# Designing an antibody Fv against an acyl carrier protein

The target is an acyl carrier protein from Streptomycetaceae.

Target sequence: MTDQQQPAPAIHPRLRDLLVHELRIEPDALNPTSTLAAIGLDSLAEVELSVLLTEEFGTPVTEDQITGLHTLENLNRFFISTSQEG

Starting Fv, with heavy (HC) and light (LC) chains each numbered sequentially: VH: EVQLVESGGGLVKPGGSLRLSCAASGYTFEDYHIHWVRQAPGKGLEWIGYIWLLANLIHYNEKFKTRFTISVDKAKNSAYLQMNSLRAEDTAVYYCTRDIGYSGALEYWGQGTLVTVSS VL: DIQMTQSPSSLSASVGDRVTITCRASEDIYDYLAWYQQKPGKVPKLLIYDASTLQTGVPSRFSGTGSGTDYTLTISSLQPEDVATYFCQQGVSRSTTFGQGTKLEIK

Co-folded model of the target and the binder:
């Protein structure tokens, strides 16, 4: 239960789009503090995400990097930290 | 209590090199970005780069990429900024900062260390 | 790079005045916007993150609003200790950037 006076930023819209449309993650599961497993990112989905992110960023993203992030909020931060300028 | 303490600033001649240190304490070092930010006297804030050990990422402002290198010593909970080929315009106070995590905001700042580049 | 433009570059105001400082991003930053206060001779201090969330320990006279490319820092009733330079910062891209700063003085 989140504090209504302390909102957190939404998951980056492009990352949300990849998770929902390409990986078919349930939108209602995208709680920032949830583990990647809890939102539905199984091992196959993590491999698929690594391919999608590699294509998105133009640099290699490995499944091991994604697995090591543990939570959706870290995945979001990783997306931002790996994205191209602009 | 989270603390960041910079050291290693000083006077250096143009073309010289200097290594700044940032000793971090009070949190799990690899979980957050450590950034380097500088401020020339009377000027604004200029981001240099960061390192994030959890994701094994280092990223630089393109302006500094060829002359500055960020590194860490995890055993000492310390980050370093190696600065080479220094120029007069590199004269500034250099800060290390830790982000808040997911939002990219810079929550904790060290006291800063002054680097002066002059003949 | 996402460019952050602050307005005004400087201002003077009286104690008790409502003060607003604006920050415009060159593209949408999705509320990944922070405000910093730097008092003379001191290090920067985080005031607001996520565009509108007040950092712990920051007085409630400070508030942040905005979305998209346009963001505003407001001080509802200026106090003498608010003399500082204020910076905005975007955290939406891997190369974070700051606005040029707004110097606030007391008349």
């Amino acid at each position: 239960m989140t504090d209504q006076q302390q909102p957190a930023p939404a998951i980056h819209p492009r990352l949300r789009d990849l998770l929902v449309h390409e990986l078919r993650i349930e939108p209602d599961a995208l709680n920032p503090t949830s583990t990647l497993a809890a939102i539905g990112l199984d091992s196959l989905a993590e491999v698929e995400l690594s391919v999608l992110l590699t294509e998105e960023f133009g640099t290699p993203v490995t499944e091991d990097q994604i697995t090591g992030l543990h939570t959706l909020e870290n995945l979001n931060r990783f997306f931002i930290s790996t994205s191209q300028e602009g | 209590e989270v603390q960041l303490v910079e050291s290693g600033g000083g006077l250096v001649k143009p073309g010289g090199s200097l290594r700044l240190s940032c000793a971090a304490s009070g949190y799990t070092f690899e979980d957050y970005h450590i950034h380097w930010v500088r401020q020339a006297p009377g000027k604004g804030l200029e981001w240099i780069g960061y390192i994030w050990l959890l994701a094994n990422l280092i990223h630089y402002n393109e302006k500094f990429k060829t002359r500055f290198t960020i590194s860490v010593d995890k055993a000492k909970n310390s980050a370093y900024l190696q600065m080479n080929s220094l120029r007069a315009e590199d004269t500034a106070v250099y800060y290390c900062t830790r982000d808040i995590g997911y939002s990219g905001a810079l929550e904790y700042w060290g006291q800063g260390t002054l680097v002066t580049v002059s003949s | 790079d996402i460019q952050m433009t602050q307005s005004p570059s400087s201002l003077s105001a009286s104690v008790g005045d409502r003060v607003t400082i604006t920050c415009r991003a060159s593209e949408d930053i999705y509320d990944y916007l922070a405000w910093y206060q730097q008092k003379p001779g001191k290090v920067p201090k985080l005031l607001i993150y996520d565009a509108s969330t007040l950092q712990t320990g920051v007085p409630s006279r400070f508030s942040g609003t905005g979305s998209g490319t346009d963001y505003t820092l407001t001080i509802s009733s200026l106090q003498p200790e608010d003399v500082a330079t204020y910076f905005c910062q975007q955290g939406v891209s891997r190369s974070t950037t700051f606005g040029q700063g707004t110097k606030l003085e007391i008349k």

Every structure and outcome here is computed, and none is measured.

## 1. LC Val92

Q: LC Val92, in CDR-L3, only grazes target His12 and Ile80. What does changing valine 92 to isoleucine do?

A: It is predicted to strengthen binding, and this variant becomes the baseline. LC Ile92 rests against target His12, so its extra carbon probably closes a small gap.

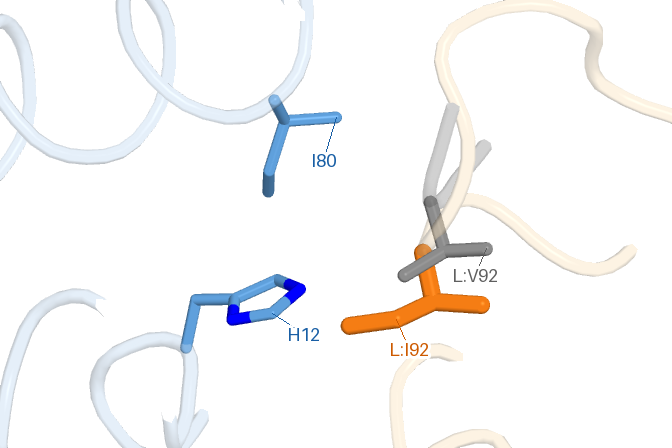
LC valine 92 (gray) to isoleucine (orange), with target His12 and Ile80 in blue. These views use one predicted model apiece and draw its polar contacts as dashes; a bond that most other predictions lack is treated as absent in the text.

## 2. LC Gly91 and Arg94

Q: In CDR-L3, Gly91 brushes target Ile80, while Arg94 contacts target Ser81 and Ser83, hydrogen-bonding to the latter's backbone. How do LC glycine 91 to glutamate and arginine 94 to leucine fare together?

A: They come out far behind in the prediction, with no reliable binding arrangement. Crowding by the glutamate or loss of the arginine's hydrogen bond could be responsible.

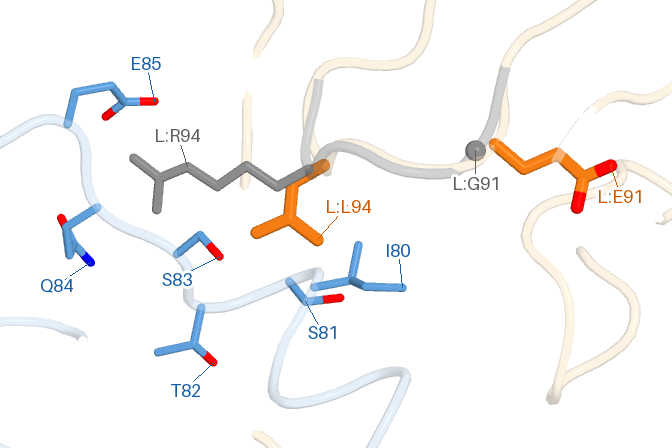
LC glycine 91 to glutamate and arginine 94 to leucine, overlaid on the baseline near target Ile80, Ser81 and Ser83.

## 3. LC Tyr32

Q: LC Tyr32, in CDR-L1, lies against target Ile80 and hydrogen-bonds to target Asn76 and the Ala10 backbone. What follows from tyrosine 32 to asparagine?

A: The predicted loss is large, and the Fv's placement becomes uncertain. Asparagine can form hydrogen bonds but is probably too short to reach these partners.

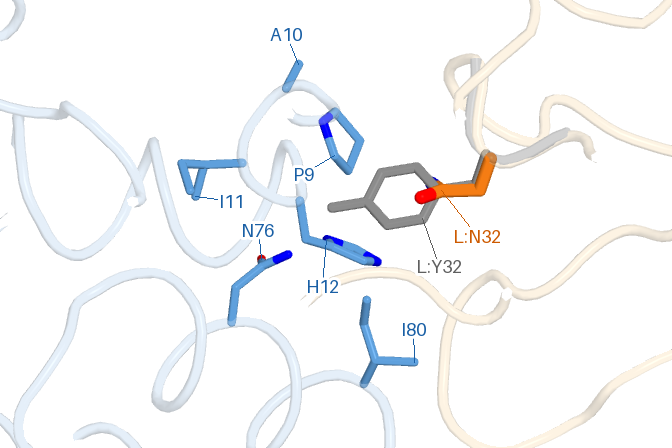
LC tyrosine 32 to asparagine, overlaid on the baseline near target Ala10, Asn76 and Ile80.

## 4. HC Leu57 and LC Tyr30

Q: HC Leu57 (CDR-H2) touches target Phe78 and Ser81, and LC Tyr30 (CDR-L1) touches target Pro13. What about leucine 57 to phenylalanine with tyrosine 30 to arginine?

A: The modelled interaction gets much weaker, and no trustworthy structure emerges. The new ring may be too bulky, or arginine may cover proline poorly.

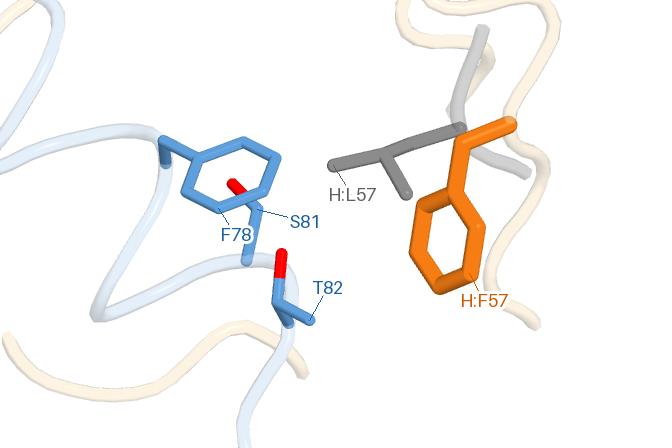
HC leucine 57 to phenylalanine, overlaid on the baseline near target Phe78 and Ser81.

## 5. LC Tyr32 and Asp50

Q: LC Tyr32 bridges target Ala10, Asn76 and Ile80, while LC Asp50 (CDR-L2) meets target Pro9. How does tyrosine 32 to leucine fare with aspartate 50 to glutamine?

A: The pair is predicted to destabilize the complex greatly, leaving its geometry unresolved. Leucine cannot make tyrosine's side-chain hydrogen bonds, a plausible cause, though glutamine may contribute.

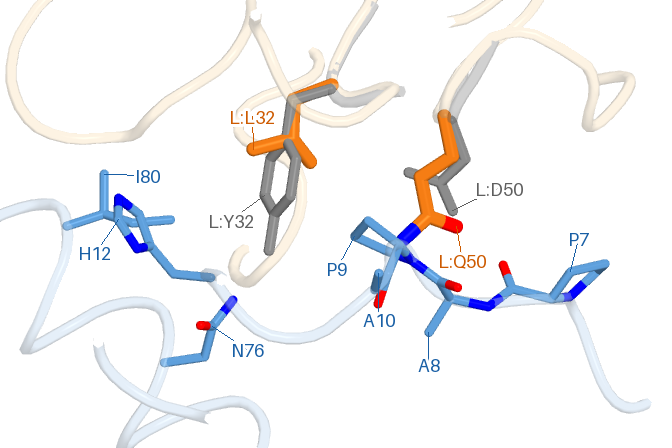
LC tyrosine 32 to leucine and aspartate 50 to glutamine, overlaid on the baseline near target Pro9, Ala10 and Asn76.

## 6. LC Tyr32

Q: LC Tyr32 offers hydrogen bonds to target Ala10 and Asn76. What happens with tyrosine 32 to serine, which also carries a hydroxyl?

A: Binding is predicted to weaken sharply, with no dependable fit. The hydroxyl probably needs the ring to hold it out toward its partners.

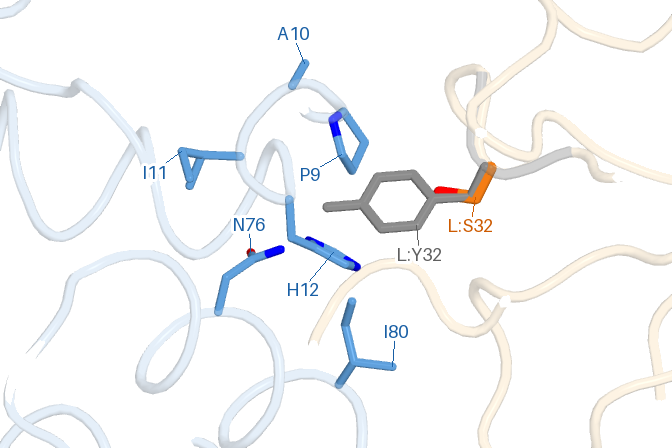
LC tyrosine 32 to serine, overlaid on the baseline near target Ala10, Asn76 and Ile80.

## 7. HC Gly101

Q: The backbone of HC Gly101, in CDR-H3, hydrogen-bonds to target Arg77. What does glycine 101 to glutamate bring?

A: It brings a large predicted loss and an ill-defined complex. Although an acid might seem to suit arginine, target Glu73 is also nearby and may repel it.

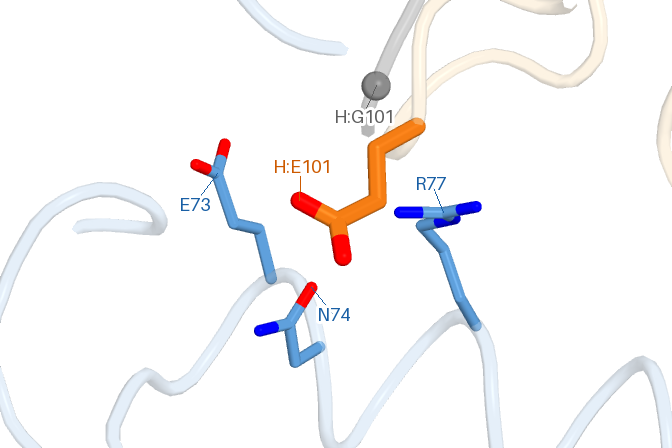
HC glycine 101 to glutamate, overlaid on the baseline near target Glu73, Asn74 and Arg77.

## 8. HC Asp99 and LC Tyr32

Q: HC Asp99 (CDR-H3) forms a salt bridge with target Arg77, and LC Tyr32 holds target Ala10, Asn76 and Ile80. What comes of aspartate 99 to histidine plus tyrosine 32 to glutamine?

A: The variant falls far behind in the prediction and cannot be placed reliably. Losing the negative charge, the tyrosine's contacts or both could explain this.

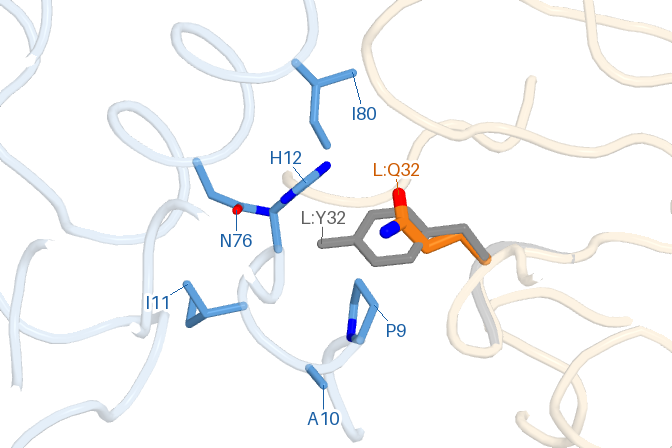
LC tyrosine 32 to glutamine, overlaid on the baseline near target Ala10, Asn76 and Ile80.

## 9. HC Ala55 and Leu57

Q: Both CDR-H2 residues lean on target Phe78, and HC Leu57 also reaches target Ser81. How do alanine 55 to threonine and leucine 57 to isoleucine fare?

A: They are predicted to weaken binding greatly, and the new contacts are uncertain. Both side chains branch near the backbone, which might crowd this loop.

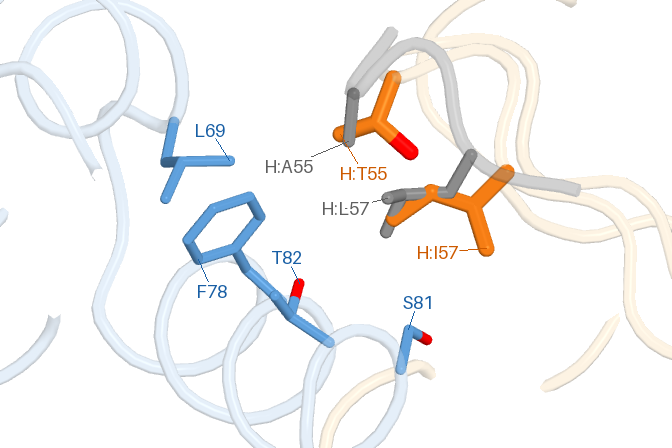
HC alanine 55 to threonine and leucine 57 to isoleucine, near target Phe78 and Ser81.

## 10. HC Leu57 and Tyr102

Q: HC Leu57 contacts target Phe78 and Ser81, and HC Tyr102 (CDR-H3) contacts target Pro9 and Glu73. What if leucine 57 to isoleucine accompanies tyrosine 102 to phenylalanine?

A: The modelled interaction gets stronger, and both substitutions join the baseline. HC Ile57 keeps the same partners, while HC Phe102 adds target Ala10, Ile11, Pro32 and Asn76. Shedding the hydroxyl may let the ring settle into this partly nonpolar patch, though neither substitution is tested alone. Threonine now looks the likelier culprit in variant 9.

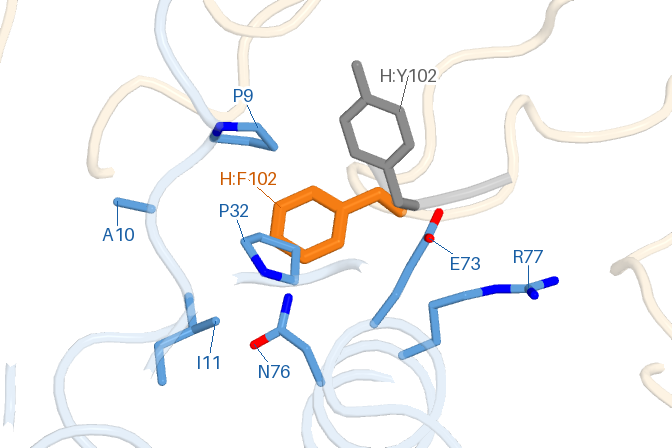
HC tyrosine 102 to phenylalanine, near target Pro9, Ile11, Pro32 and Glu73.

## 11. HC Asp99 and LC Ile92

Q: HC Asp99 pairs with target Arg77, and LC Ile92 touches target His12. What results from aspartate 99 to glutamate with isoleucine 92 to alanine?

A: The result is a large predicted loss. The glutamate hardly contacts target Arg77, and the alanine gives up target His12 while gaining a backbone hydrogen bond to target Ser81. Several neighbouring contacts shift too. The salt bridge seems to depend on length as well as charge.

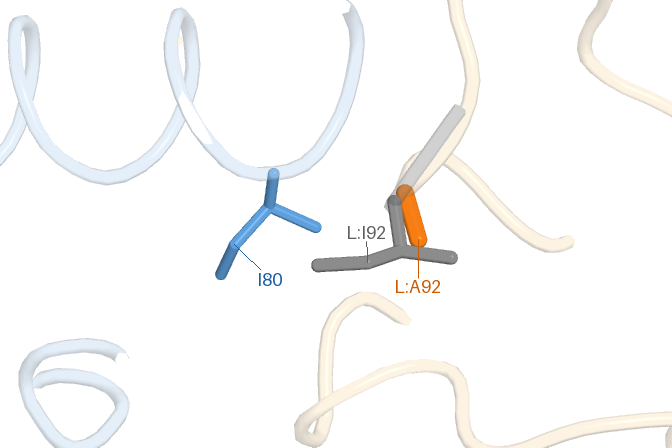
LC isoleucine 92 to alanine near target Ile80, with the baseline overlaid on the variant's pose.

## 12. HC His33 and LC Asp50

Q: HC His33 (CDR-H1) hydrogen-bonds to target Arg77 and Ser81, and LC Asp50 touches target Pro9. What about histidine 33 to phenylalanine with aspartate 50 to glutamate?

A: The pair is predicted to stabilize the complex and enters the baseline. HC Phe33 lies against histidine's former partners, LC Glu50 retains target Pro9, and HC Ile57 leaves target Ser81. Broader ring contact may outweigh the lost hydrogen bonds, but the glutamate could share the credit.

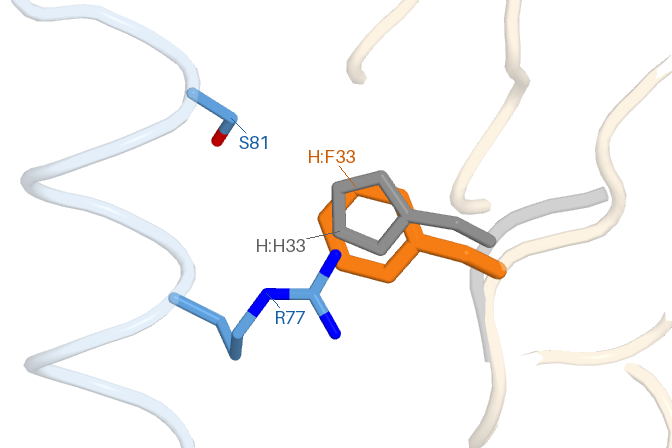
HC histidine 33 to phenylalanine, near target Arg77 and Ser81.

## 13. HC Phe33 and LC Tyr32

Q: HC Phe33 covers target Arg77 and Ser81, while LC Tyr32 engages target Ala10, Asn76 and Ile80. How do phenylalanine 33 to serine and tyrosine 32 to leucine fare?

A: Predicted binding weakens severely, with no convincing arrangement. Removing two rings probably strips away contact surface, along with tyrosine's hydrogen bonds.

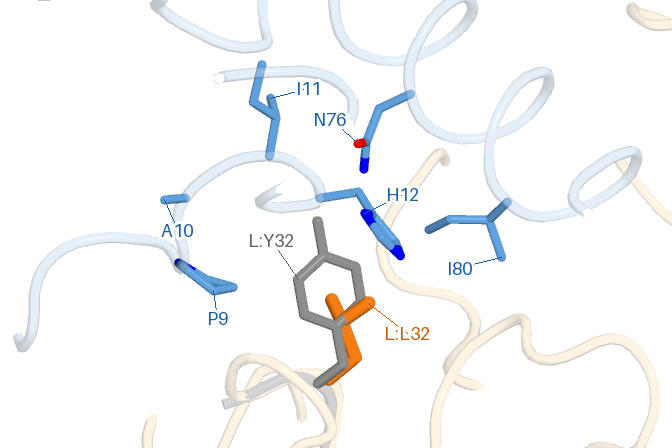
LC tyrosine 32 to leucine, overlaid on the baseline near target Ala10, Asn76 and Ile80.

## 14. HC Gly101 and LC Tyr32

Q: HC Gly101 hydrogen-bonds to target Arg77, and LC Tyr32 to target Ala10 and Asn76. What follows from glycine 101 to glutamate with tyrosine 32 to aspartate?

A: The modelled interaction gets far weaker, and its geometry is unclear. Either substitution might suffice, given the single changes tried at these positions.

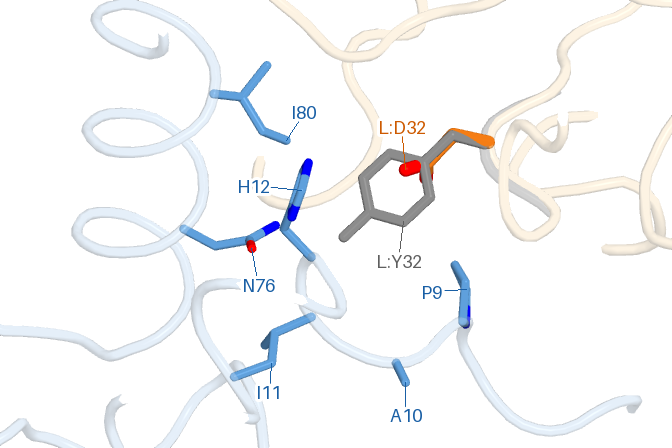
LC tyrosine 32 to aspartate, overlaid on the baseline near target Ala10, Asn76 and Ile80.

## 15. HC Tyr50 and Phe102

Q: HC Tyr50 (CDR-H2) touches target Ser81, and HC Phe102 sits among target Pro9, Ile11, Pro32, Glu73 and Asn76. What do tyrosine 50 to isoleucine and phenylalanine 102 to tyrosine do?

A: They are predicted to destabilize the complex greatly. HC Ile50 finds no lasting partner, and HC Tyr102 keeps only target Glu73. This fits a patch that disfavors the hydroxyl, although both substitutions cost contacts.

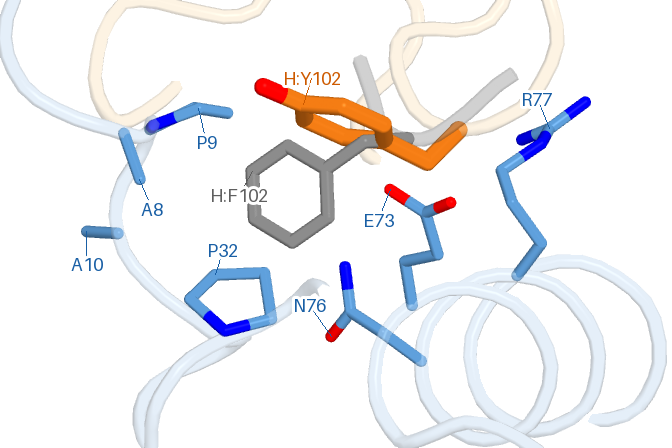
HC phenylalanine 102 to tyrosine, near target Pro9, Pro32 and Glu73.

## 16. HC Leu54 and Asp99

Q: HC Leu54 (CDR-H2) skims target Gly68, Leu69 and Asn74, while HC Asp99 pairs with target Arg77. What about leucine 54 to isoleucine with aspartate 99 to histidine?

A: This variant comes out behind in the prediction. HC Ile54 meets target Leu69, and HC His99 touches target Arg77 without a salt bridge. Contacts gained here and elsewhere apparently cannot offset those lost.

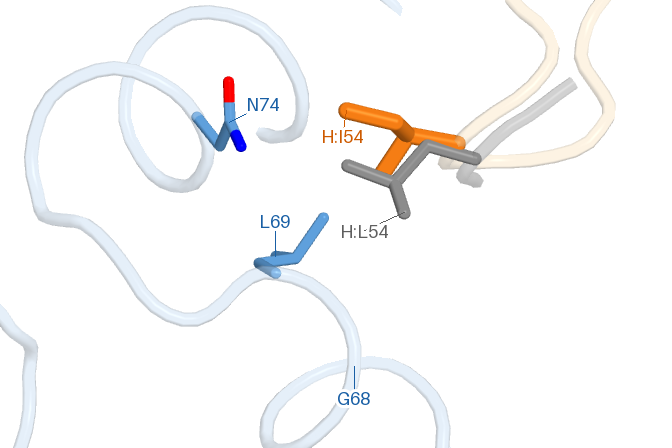
HC leucine 54 to isoleucine, near target Gly68, Leu69 and Asn74.

## 17. HC Gly101 and Phe102

Q: HC Gly101 hydrogen-bonds to target Arg77, and HC Phe102 occupies the patch around target Ile11. How do glycine 101 to arginine and phenylalanine 102 to methionine fare?

A: Predicted binding is about unchanged, so the baseline stays. HC Arg101 keeps the backbone bond and adds a hydrogen bond to target Asn74. HC Met102 covers the same patch, its backbone bonding to target Asn76. The contacts do not explain why these additions bring no gain. Since arginine fits here, glutamate's earlier problem is more plausibly charge than size.

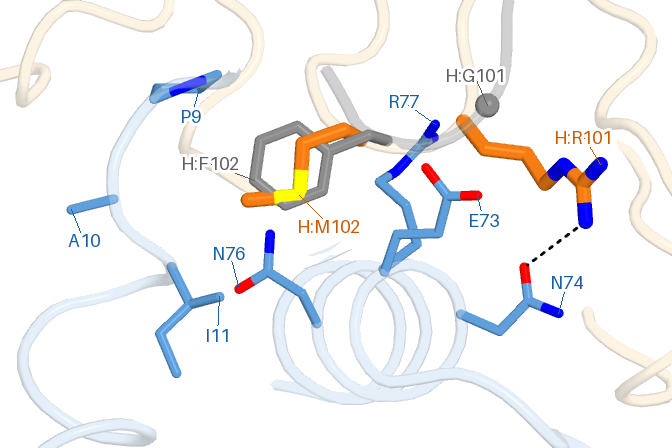
HC glycine 101 to arginine and phenylalanine 102 to methionine, near target Ile11, Asn74, Asn76 and Arg77.

## What this target wants

Variant 12 is the best overall, a large predicted gain over the start. It carries HC Phe33, Ile57 and Phe102, with LC Glu50 and Ile92.

Final sequence: VH: EVQLVESGGGLVKPGGSLRLSCAASGYTFEDYFIHWVRQAPGKGLEWIGYIWLLANIIHYNEKFKTRFTISVDKAKNSAYLQMNSLRAEDTAVYYCTRDIGFSGALEYWGQGTLVTVSS VL: DIQMTQSPSSLSASVGDRVTITCRASEDIYDYLAWYQQKPGKVPKLLIYEASTLQTGVPSRFSGTGSGTDYTLTISSLQPEDVATYFCQQGISRSTTFGQGTKLEIK

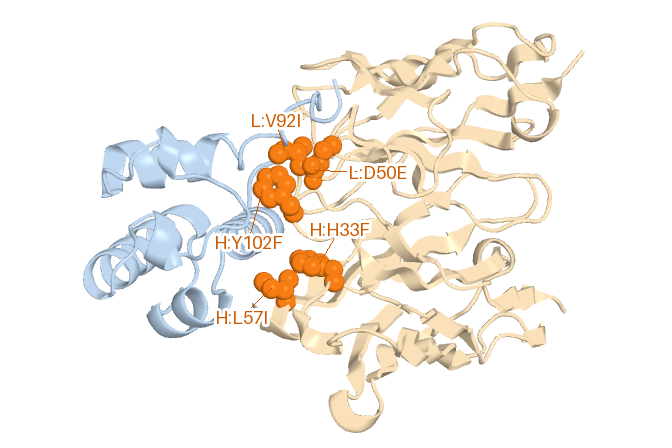
The final complex, with the target pale blue, the binder pale orange and substituted side chains as orange spheres.

The predictions favor two polar anchors: LC Tyr32, spanning target Ala10, Asn76 and Ile80, and HC Asp99, paired with target Arg77.

Around these they favor nonpolar contact. HC Phe102 suits the patch at target Pro9, Ile11 and Pro32, as does methionine alongside HC Arg101, and LC Ile92 suits target His12. The rings of HC Phe33, Tyr50 and Trp52 together cover target Arg77, Phe78 and Ser81, supported by HC Ala55 and Ile57. LC Tyr30, Glu50 and Arg94 meet target Pro13, Pro9 and Ser81, respectively.

The predictions most clearly disfavor shorter polar replacements for LC Tyr32 and glutamate at HC 101. On the less certain evidence of paired substitutions, they also disfavor leucine at LC 32, threonine at HC 55, tyrosine at HC 102 and replacing HC Asp99.